The target was bS6, a protein of the small ribosomal subunit, from a Chloroflexota bacterium. Its site was a patch of helix surface with an adjoining loop, and the binder was a nanobody. All the structures and binding effects described here were computed by a predictive model; none was measured at the bench.

Target sequence: MASNSVKEGPKVEDKQLRDYELVFIVSPEVGEEALEAIVGSVKQFITDKGGVISDEERWGKRRLAYPIKRFREGNYVLTRFKMKPAWSKELEANLKIAEGILRHLLVRLDS

Starting nanobody: QVQLQESGGGLVQAGGSLRLSCAASGNTSKFNGMGWYRQAPGKEREFVAAINSRGRTAYADSVKGRFTISRDNAKNTVYLQMNSLKPEDTAVYYCASVFGTYWGQGTQVTVSS

Here is the predicted structure of the unmutated complex.
Amino acid sequence: MASNSVKEGPKVEDKQLRDYELVFIVSPEVGEEALEAIVGSVKQFITDKGGVISDEERWGKRRLAYPIKRFREGNYVLTRFKMKPAWSKELEANLKIAEGILRHLLVRLDS
Amino acid sequence: QVQLQESGGGLVQAGGSLRLSCAASGNTSKFNGMGWYRQAPGKEREFVAAINSRGRTAYADSVKGRFTISRDNAKNTVYLQMNSLKPEDTAVYYCASVFGTYWGQGTQVTVSS
């Protein structure tokens, strides 16, 4: 839109950590060891990007609001964390291709 | 344990092409999602592309239309076809499992003008 530079300096990159809530559902067919590995991998990704895990809740095996494929239940994991918004697309890409994760919802809480 | 080994890096002129390979070995029953990352000197490592065992893909915006990720499940190998290479694609390219649990050693790609 505007063709002229503003008198202020360049916009600062969004380097601030923002609050996120991630709910993901793990296949009931994975064993407990695999479940822990998946959860650990998600947390490791967040911390490797300079994020901070604020809270984790394991809701356990719960009935889905509607079936996902042939599954009527899944292991719900809630993770609350701080992370730079720049990494959210990469987190979504990894969640999208992770085969043990049936569904995820990533929400930025200060939107 | 999964071990990842990259190959196919090298020197190429701008506008050229390279194909990188990432071979997975070890406990391949855990081989599912794999991707490519790159790191240029003085810069943070960035995501390039990823693919899962069913062929679902994800790409960084900077490489869409130029790079294609694929896999050969029989060989436990993931490929990155890089076309229309630019000097800014110069980096060490790393193969990694989903969420970065396992990493390869990296292969250098240098694109000269």

Residues are numbered sequentially along each chain, without an antibody numbering scheme. At the start, the binder's CDR3 lay against the target helices carrying S41, F45 and N94. CDR1 and CDR2 met the target stretch from K96 to E99, and framework residues rested on target E90 and A93. Each mutant was compared with the parent sequence, meaning the best design up to that point.

The first mutant combined G33P, A50V and F99L. Binder G33 and A50 had only grazed target I97, whereas binder F99 sat among target S41, V42, F45, N94, L95, A98 and I101. Predicted binding was greatly reduced, and the model found no convincing docked arrangement. Leucine may have underfilled the aromatic ring's niche, but a rigid proline or a bulkier valine could also have been responsible.

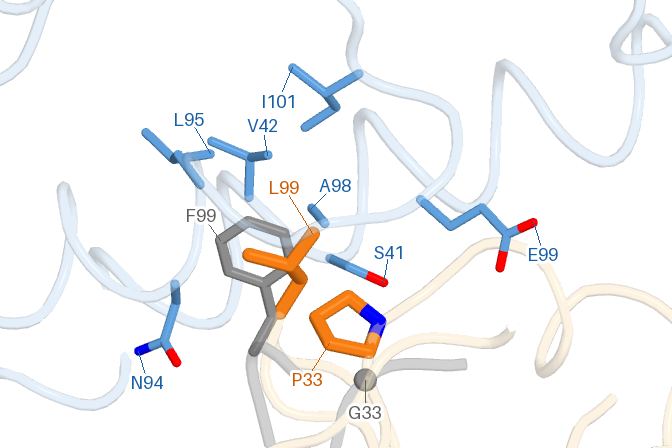
F99L and G33P near target S41, V42, N94, L95, A98, E99 and I101, with old side chains gray, new ones orange and target residues blue. Only one of the repeated predictions is pictured each time, with dashes for its possible hydrogen bonds; only those that persist from model to model count as bonds in the text.

N52K changed a CDR2 asparagine that lay against target I97 and E99. This mutant was far less likely to bind, by the model, and could not be placed reliably. Although lysine might seem a natural partner for the glutamate, its long, charged side chain probably fitted poorly so close to the isoleucine.

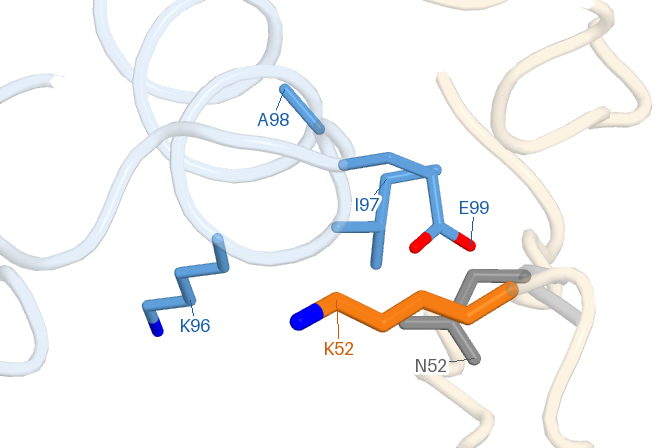
N52K beside target K96, I97, A98 and E99.

Next came A50G with A58S, at CDR2 alanines that brushed target I97 and A93, respectively. The pair came out ahead in the prediction and became the parent sequence. G50 still skimmed I97, and S58 lightly reached target A93, K96 and I97, while binder N52 lost its packing on target E99 and binder F99 its packing on I101. These contacts did not explain the gain, and neither change could be credited alone.

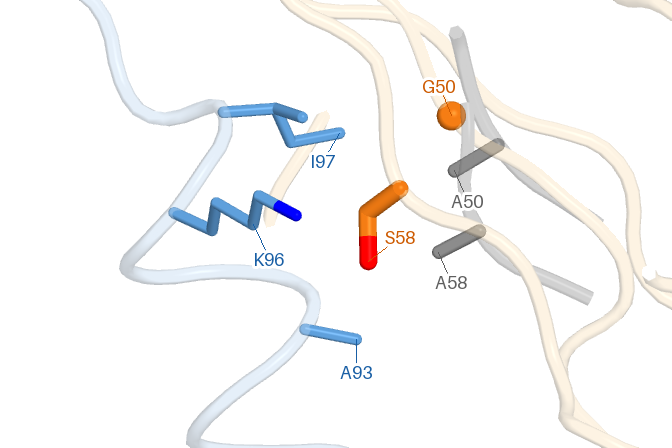
A58S and A50G with target A93, K96 and I97.

R56I replaced a CDR2 arginine that rested on target K96. Predicted binding was essentially unchanged, and the arginine was kept. Isoleucine leaned on the same lysine, suggesting that hydrocarbon contact mattered more here than positive charge.

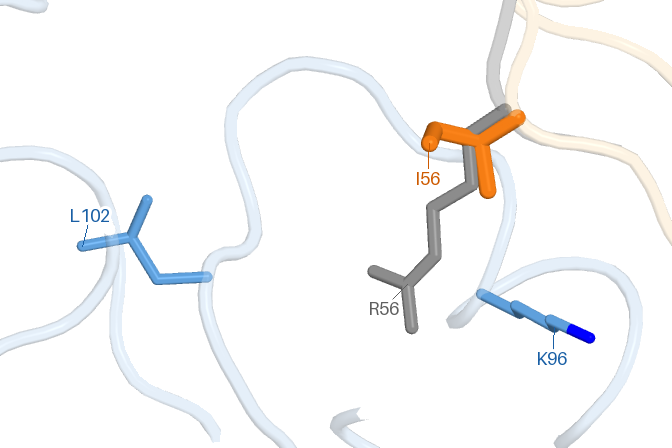
R56I next to target K96 and L102.

R54D, R56S and F99Y were then made together. Binder R54 had been near the like-charged target K69, R56 on K96, and F99 in its niche between the helices. The mutant scored far below the parent sequence. D54 and S56 hardly reached K69, and binder T57 lost its backbone hydrogen bond to K96. Tyrosine kept target S41, F45 and N94 but gave up V42, L95 and A98, perhaps because its hydroxyl resisted burial among nonpolar side chains.

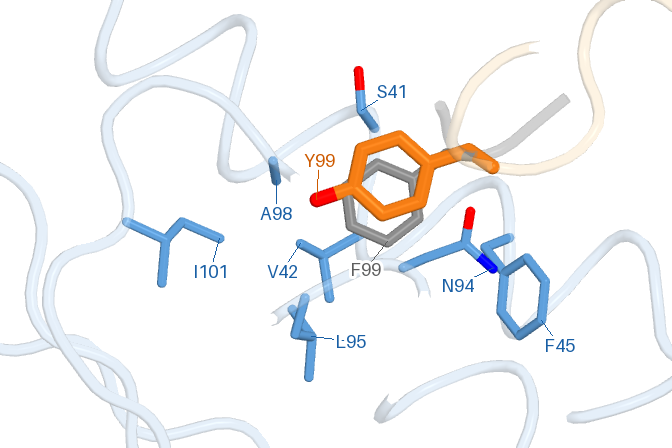
F99Y among target S41, V42, F45, N94, L95, A98 and I101.

F99Y appeared again with N32D, which altered a CDR1 asparagine lying on target E99. The combination was predicted to be deleterious. Tyrosine shed the same nonpolar contacts, and D32 set a negative charge beside the target glutamate. Poorer packing and charge repulsion were both plausible costs.

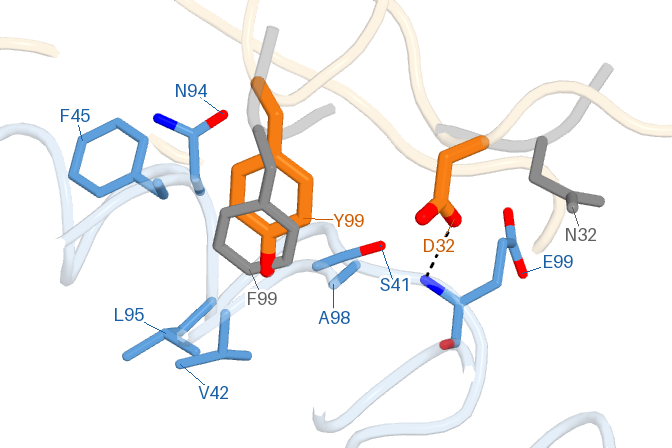
F99Y and N32D with target S41, V42, F45, N94, L95, A98 and E99.

The following mutant carried G50A, R54S and V98S. In the parent sequence, G50 grazed target I97, R54 lay near target K69, and binder V98 nestled against target N94, I97 and A98. Predicted binding fell sharply. A50 now pressed on I97, binder N52 gained a hydrogen bond to that residue's backbone, and S54 brushed target E99, but S98 kept only faint contact with N94 and I97. Losing valine's nonpolar packing was a likely cost, since alanine at 50 had been tolerated in the starting design.

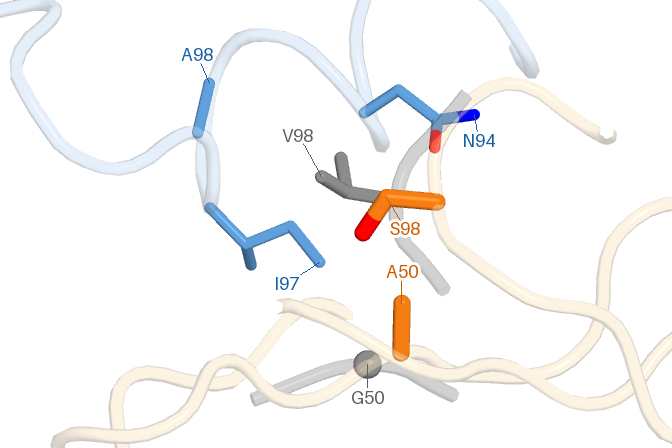
V98S and G50A against target N94, I97 and A98.

G50H, on its own, put a ring where glycine had just reached target I97. It came out far behind in the prediction, with no dependable complex. Histidine probably needed more room than the target's isoleucine left.

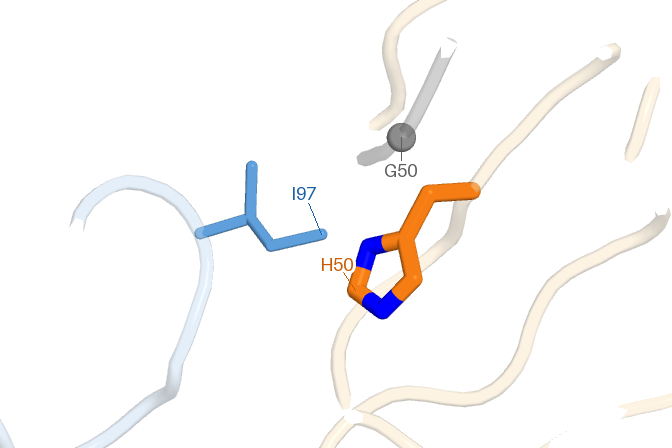
G50H beside target I97.

N52Q and R56E changed the binder residues resting on target I97 and K96, respectively. This mutant was less likely to bind, by the model. Q52 contacted target I97 and E99 and hydrogen-bonded to the K96 backbone, but E56 left the lysine and only skimmed I97, and binder T57 lost its bond to K96. The opposite charges formed no salt bridge, and the loop may simply have sat less snugly.

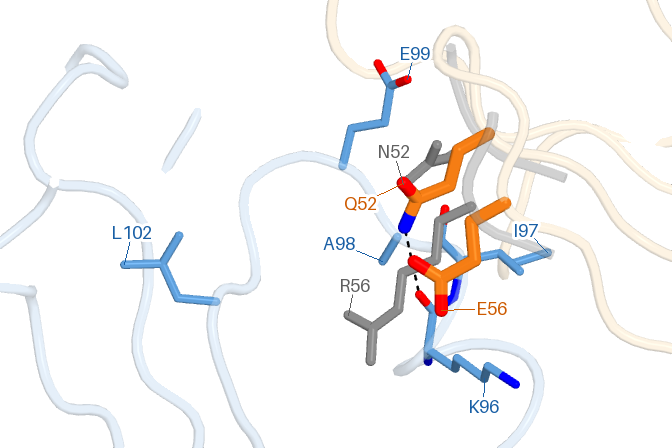
N52Q and R56E near target K96, I97, A98, E99 and L102.

G50A returned alongside G100E. Binder G50 had light contact with target I97, while G100 in CDR3 had no consistent partner. The pair was predicted to be strongly deleterious, and no credible binding mode emerged. As alanine had been accommodated before, the glutamate was the likelier cause, possibly by distorting the loop next to binder F99.

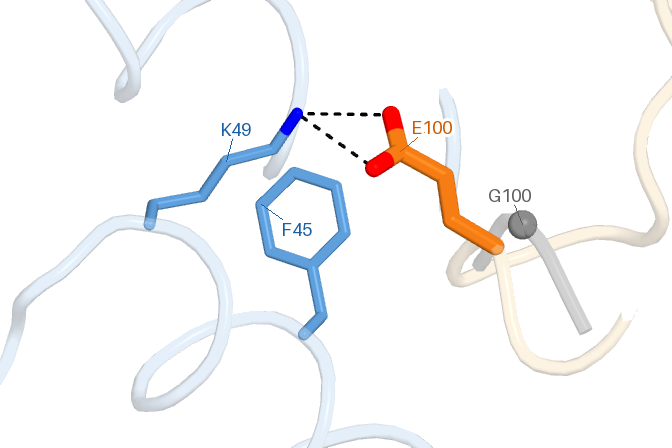
G100E with target F45 and K49.

G50P again replaced the binder glycine at the edge of target I97. It scored well below the parent sequence, by a wide margin. Proline packed against target A93 and I97, but the backbone hydrogen bond from binder T57 to K96 disappeared. Proline lacks an amide hydrogen and restricts the backbone, so it may have disturbed the strand leading into CDR2.

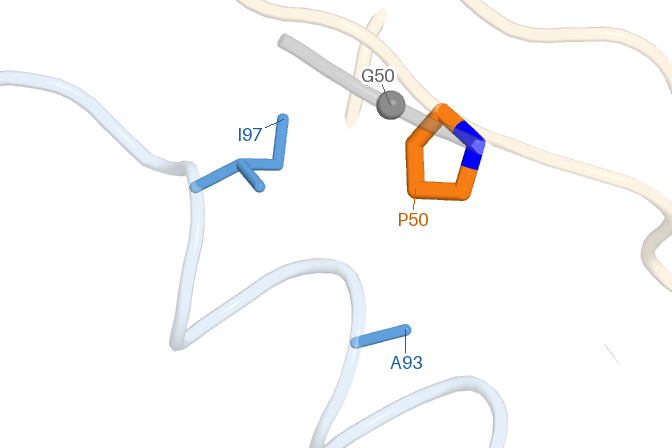
G50P against target A93 and I97.

N32L exchanged the CDR1 asparagine on target E99 for a nonpolar residue of similar size. Predicted binding was improved, and this mutant became the parent sequence. Leucine contacted target I38 and A98 as well as E99, and its backbone hydrogen-bonded to that of E99. Binder Y37 gained a hydrogen bond to target E90 and N52 one to the I97 backbone, although T57 lost its bond to K96. Leucine apparently reached a hydrophobic patch that asparagine had left unused.

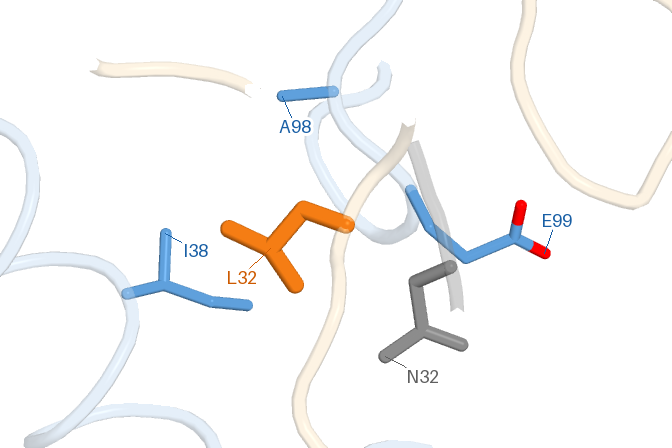
N32L with target I38, A98 and E99.

L32F was paired with G50R, enlarging both the leucine on target I38, A98 and E99 and the glycine near I97. The result was far less likely to bind, by the model, which settled on no trustworthy arrangement. Arginine probably overcrowded position 50, as histidine seemed to, leaving the effect of phenylalanine unresolved.

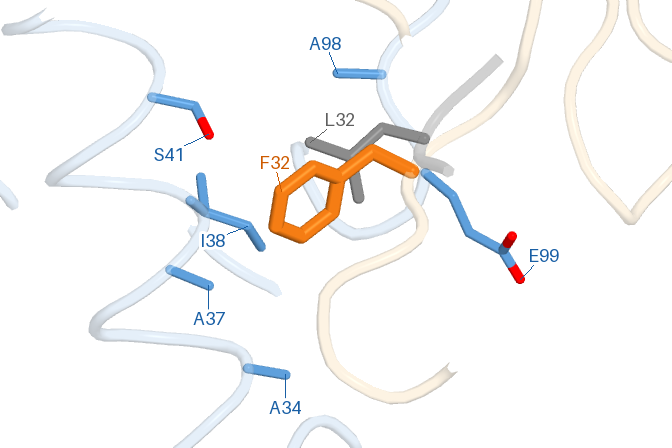
L32F near target A34, A37, I38, S41, A98 and E99.

L32Y and V98S changed that same leucine and the binder valine on target N94, I97 and A98. Predicted binding was severely reduced. Y32 retained only target E99, and S98 barely reached N94 and A98. Binder T57 recovered its bond to K96 while N52 lost its bond to I97. Both changes stripped away nonpolar packing, which probably explained the drop.

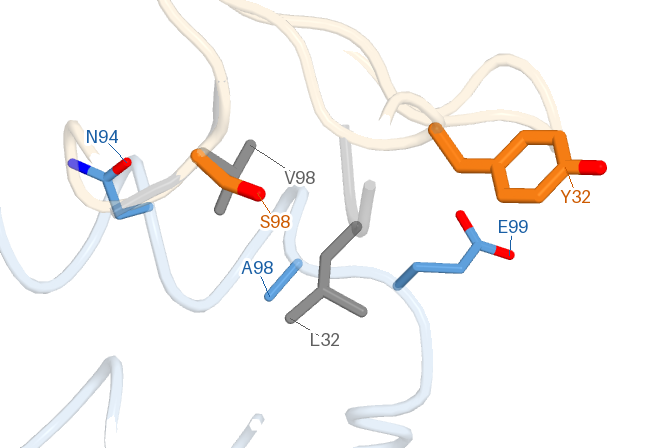
L32Y and V98S with target N94, A98 and E99, the old binder overlaid on the new pose.

Another mutant joined L32R, T57K and F99Y. Binder L32 and F99 had filled their hydrophobic sites, while T57 lightly touched target K96 and I97. The prediction put it far behind. R32 scarcely met target E99 despite their opposite charges, K57 only brushed I97, and Y99 lacked contact with target V42, L95 and I101. Binder R54 also lost a salt bridge to E99, and V98 its packing on target A98. Added polarity seemed a poor trade for close fit.

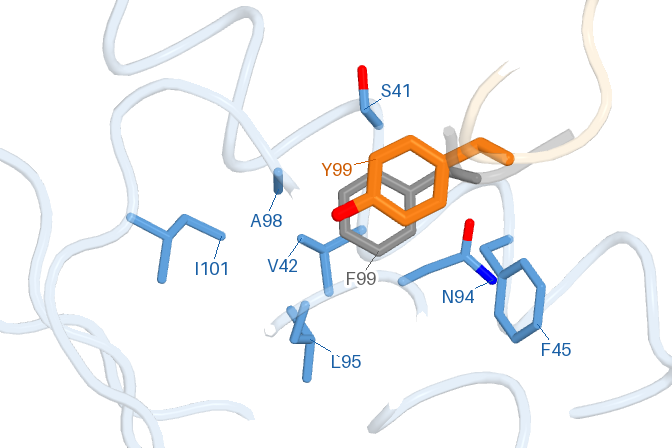
F99Y surrounded by target S41, V42, F45, N94, L95, A98 and I101.

S53Y and R56L altered CDR2, where S53 hydrogen-bonded to target E99 through both backbone and side chain, and R56 lay on target K96 and bonded to its backbone. Together they were predicted to be deleterious. Both new residues made only glancing contacts. Binder T57 regained its bond to K96, but L32 lost target I38, A98 and its backbone bond to E99. Given that isoleucine had been neutral at 56 in an earlier parent sequence, the bulky tyrosine was the stronger suspect.

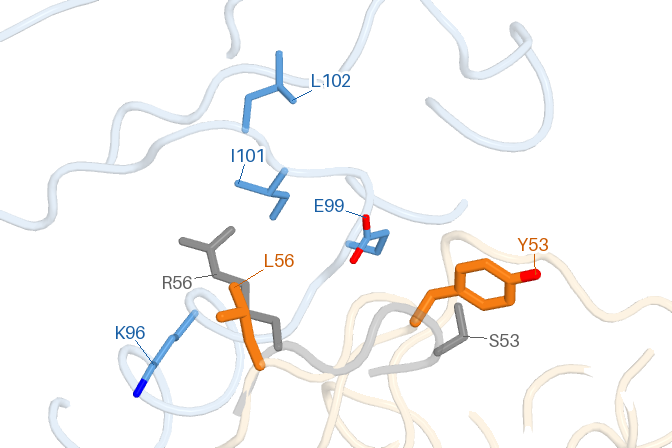
R56L and S53Y near target K96, E99, I101 and L102.

L32F, R56Y and F99Y changed the binder residues on target I38, on K96 and between the helices, respectively. This mutant scored far below the parent sequence and yielded no reliable complex. Each side chain was bulky for its position, so crowding was plausible, though the blame could not be divided.

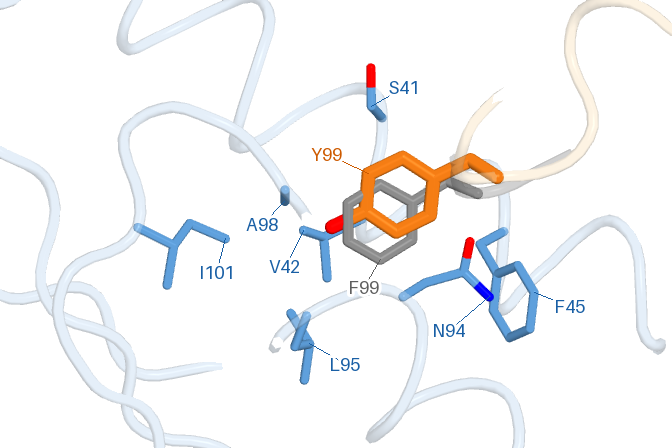
F99Y with target S41, V42, F45, N94, L95, A98 and I101.

F31M, I51N and S58F were introduced together. Binder F31 had no lasting target contact, I51 grazed target I97, and S58 skimmed A93, K96 and I97. The mutant came out ahead in the prediction and was carried forward. M31 and N51 stayed as peripheral as their predecessors, whereas F58 packed against all three of the serine's neighbours. Binder F47 gained contact with I97 and N52 with E99. R56 traded packing on K96 for a hydrogen bond to the target I101 backbone, and Y37 lost its bond to E90. The ring's broad nonpolar face was the likeliest benefit, but it was never tested alone.

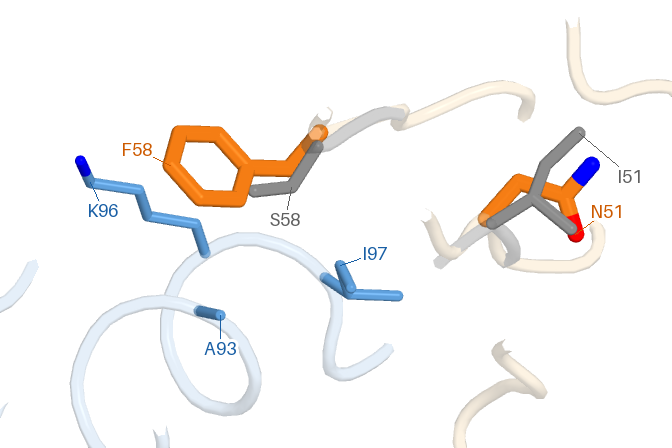
S58F and I51N with target A93, K96 and I97.

That last mutant was the best design overall. It differed from the start by F31M, N32L, A50G, I51N and A58F, scored far above it in predicted binding, and had a confidently modelled interface.

Final nanobody: QVQLQESGGGLVQAGGSLRLSCAASGNTSKMLGMGWYRQAPGKEREFVAGNNSRGRTFYADSVKGRFTISRDNAKNTVYLQMNSLKPEDTAVYYCASVFGTYWGQGTQVTVSS

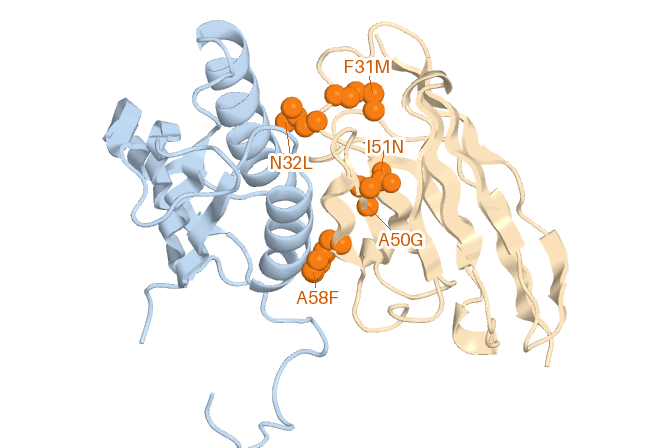
The whole final complex, with the target pale blue, the binder pale orange and side chains that differ from the start shown as orange spheres.

The predictions favored well-fitted nonpolar side chains at the heart of this site. Binder F99 filled the niche lined by target V42, F45, L95 and A98, with V98 beside it on N94 and I97. Leucine at 32 reached target I38 and A98, and phenylalanine at 58, together with framework F47, covered target A93 and I97. Around these, the model favored compact polar residues, N52 and S53, bonding to the target's I97 backbone and E99. Position 56 accepted arginine or isoleucine, and position 50 did best small, as glycine in the leading designs.

The changes to avoid, by the same predictions, were bulk or proline at binder position 50 and lysine at 52. Mutants with a charged or aromatic residue at 32, serine at 98, leucine or tyrosine at 99, or glutamate at 100 also fell behind, although those changes always came with others. Placing an opposite charge near target E99 or K96 brought no predicted gain; the model preferred close packing supported by hydrogen bonds to the target's backbone.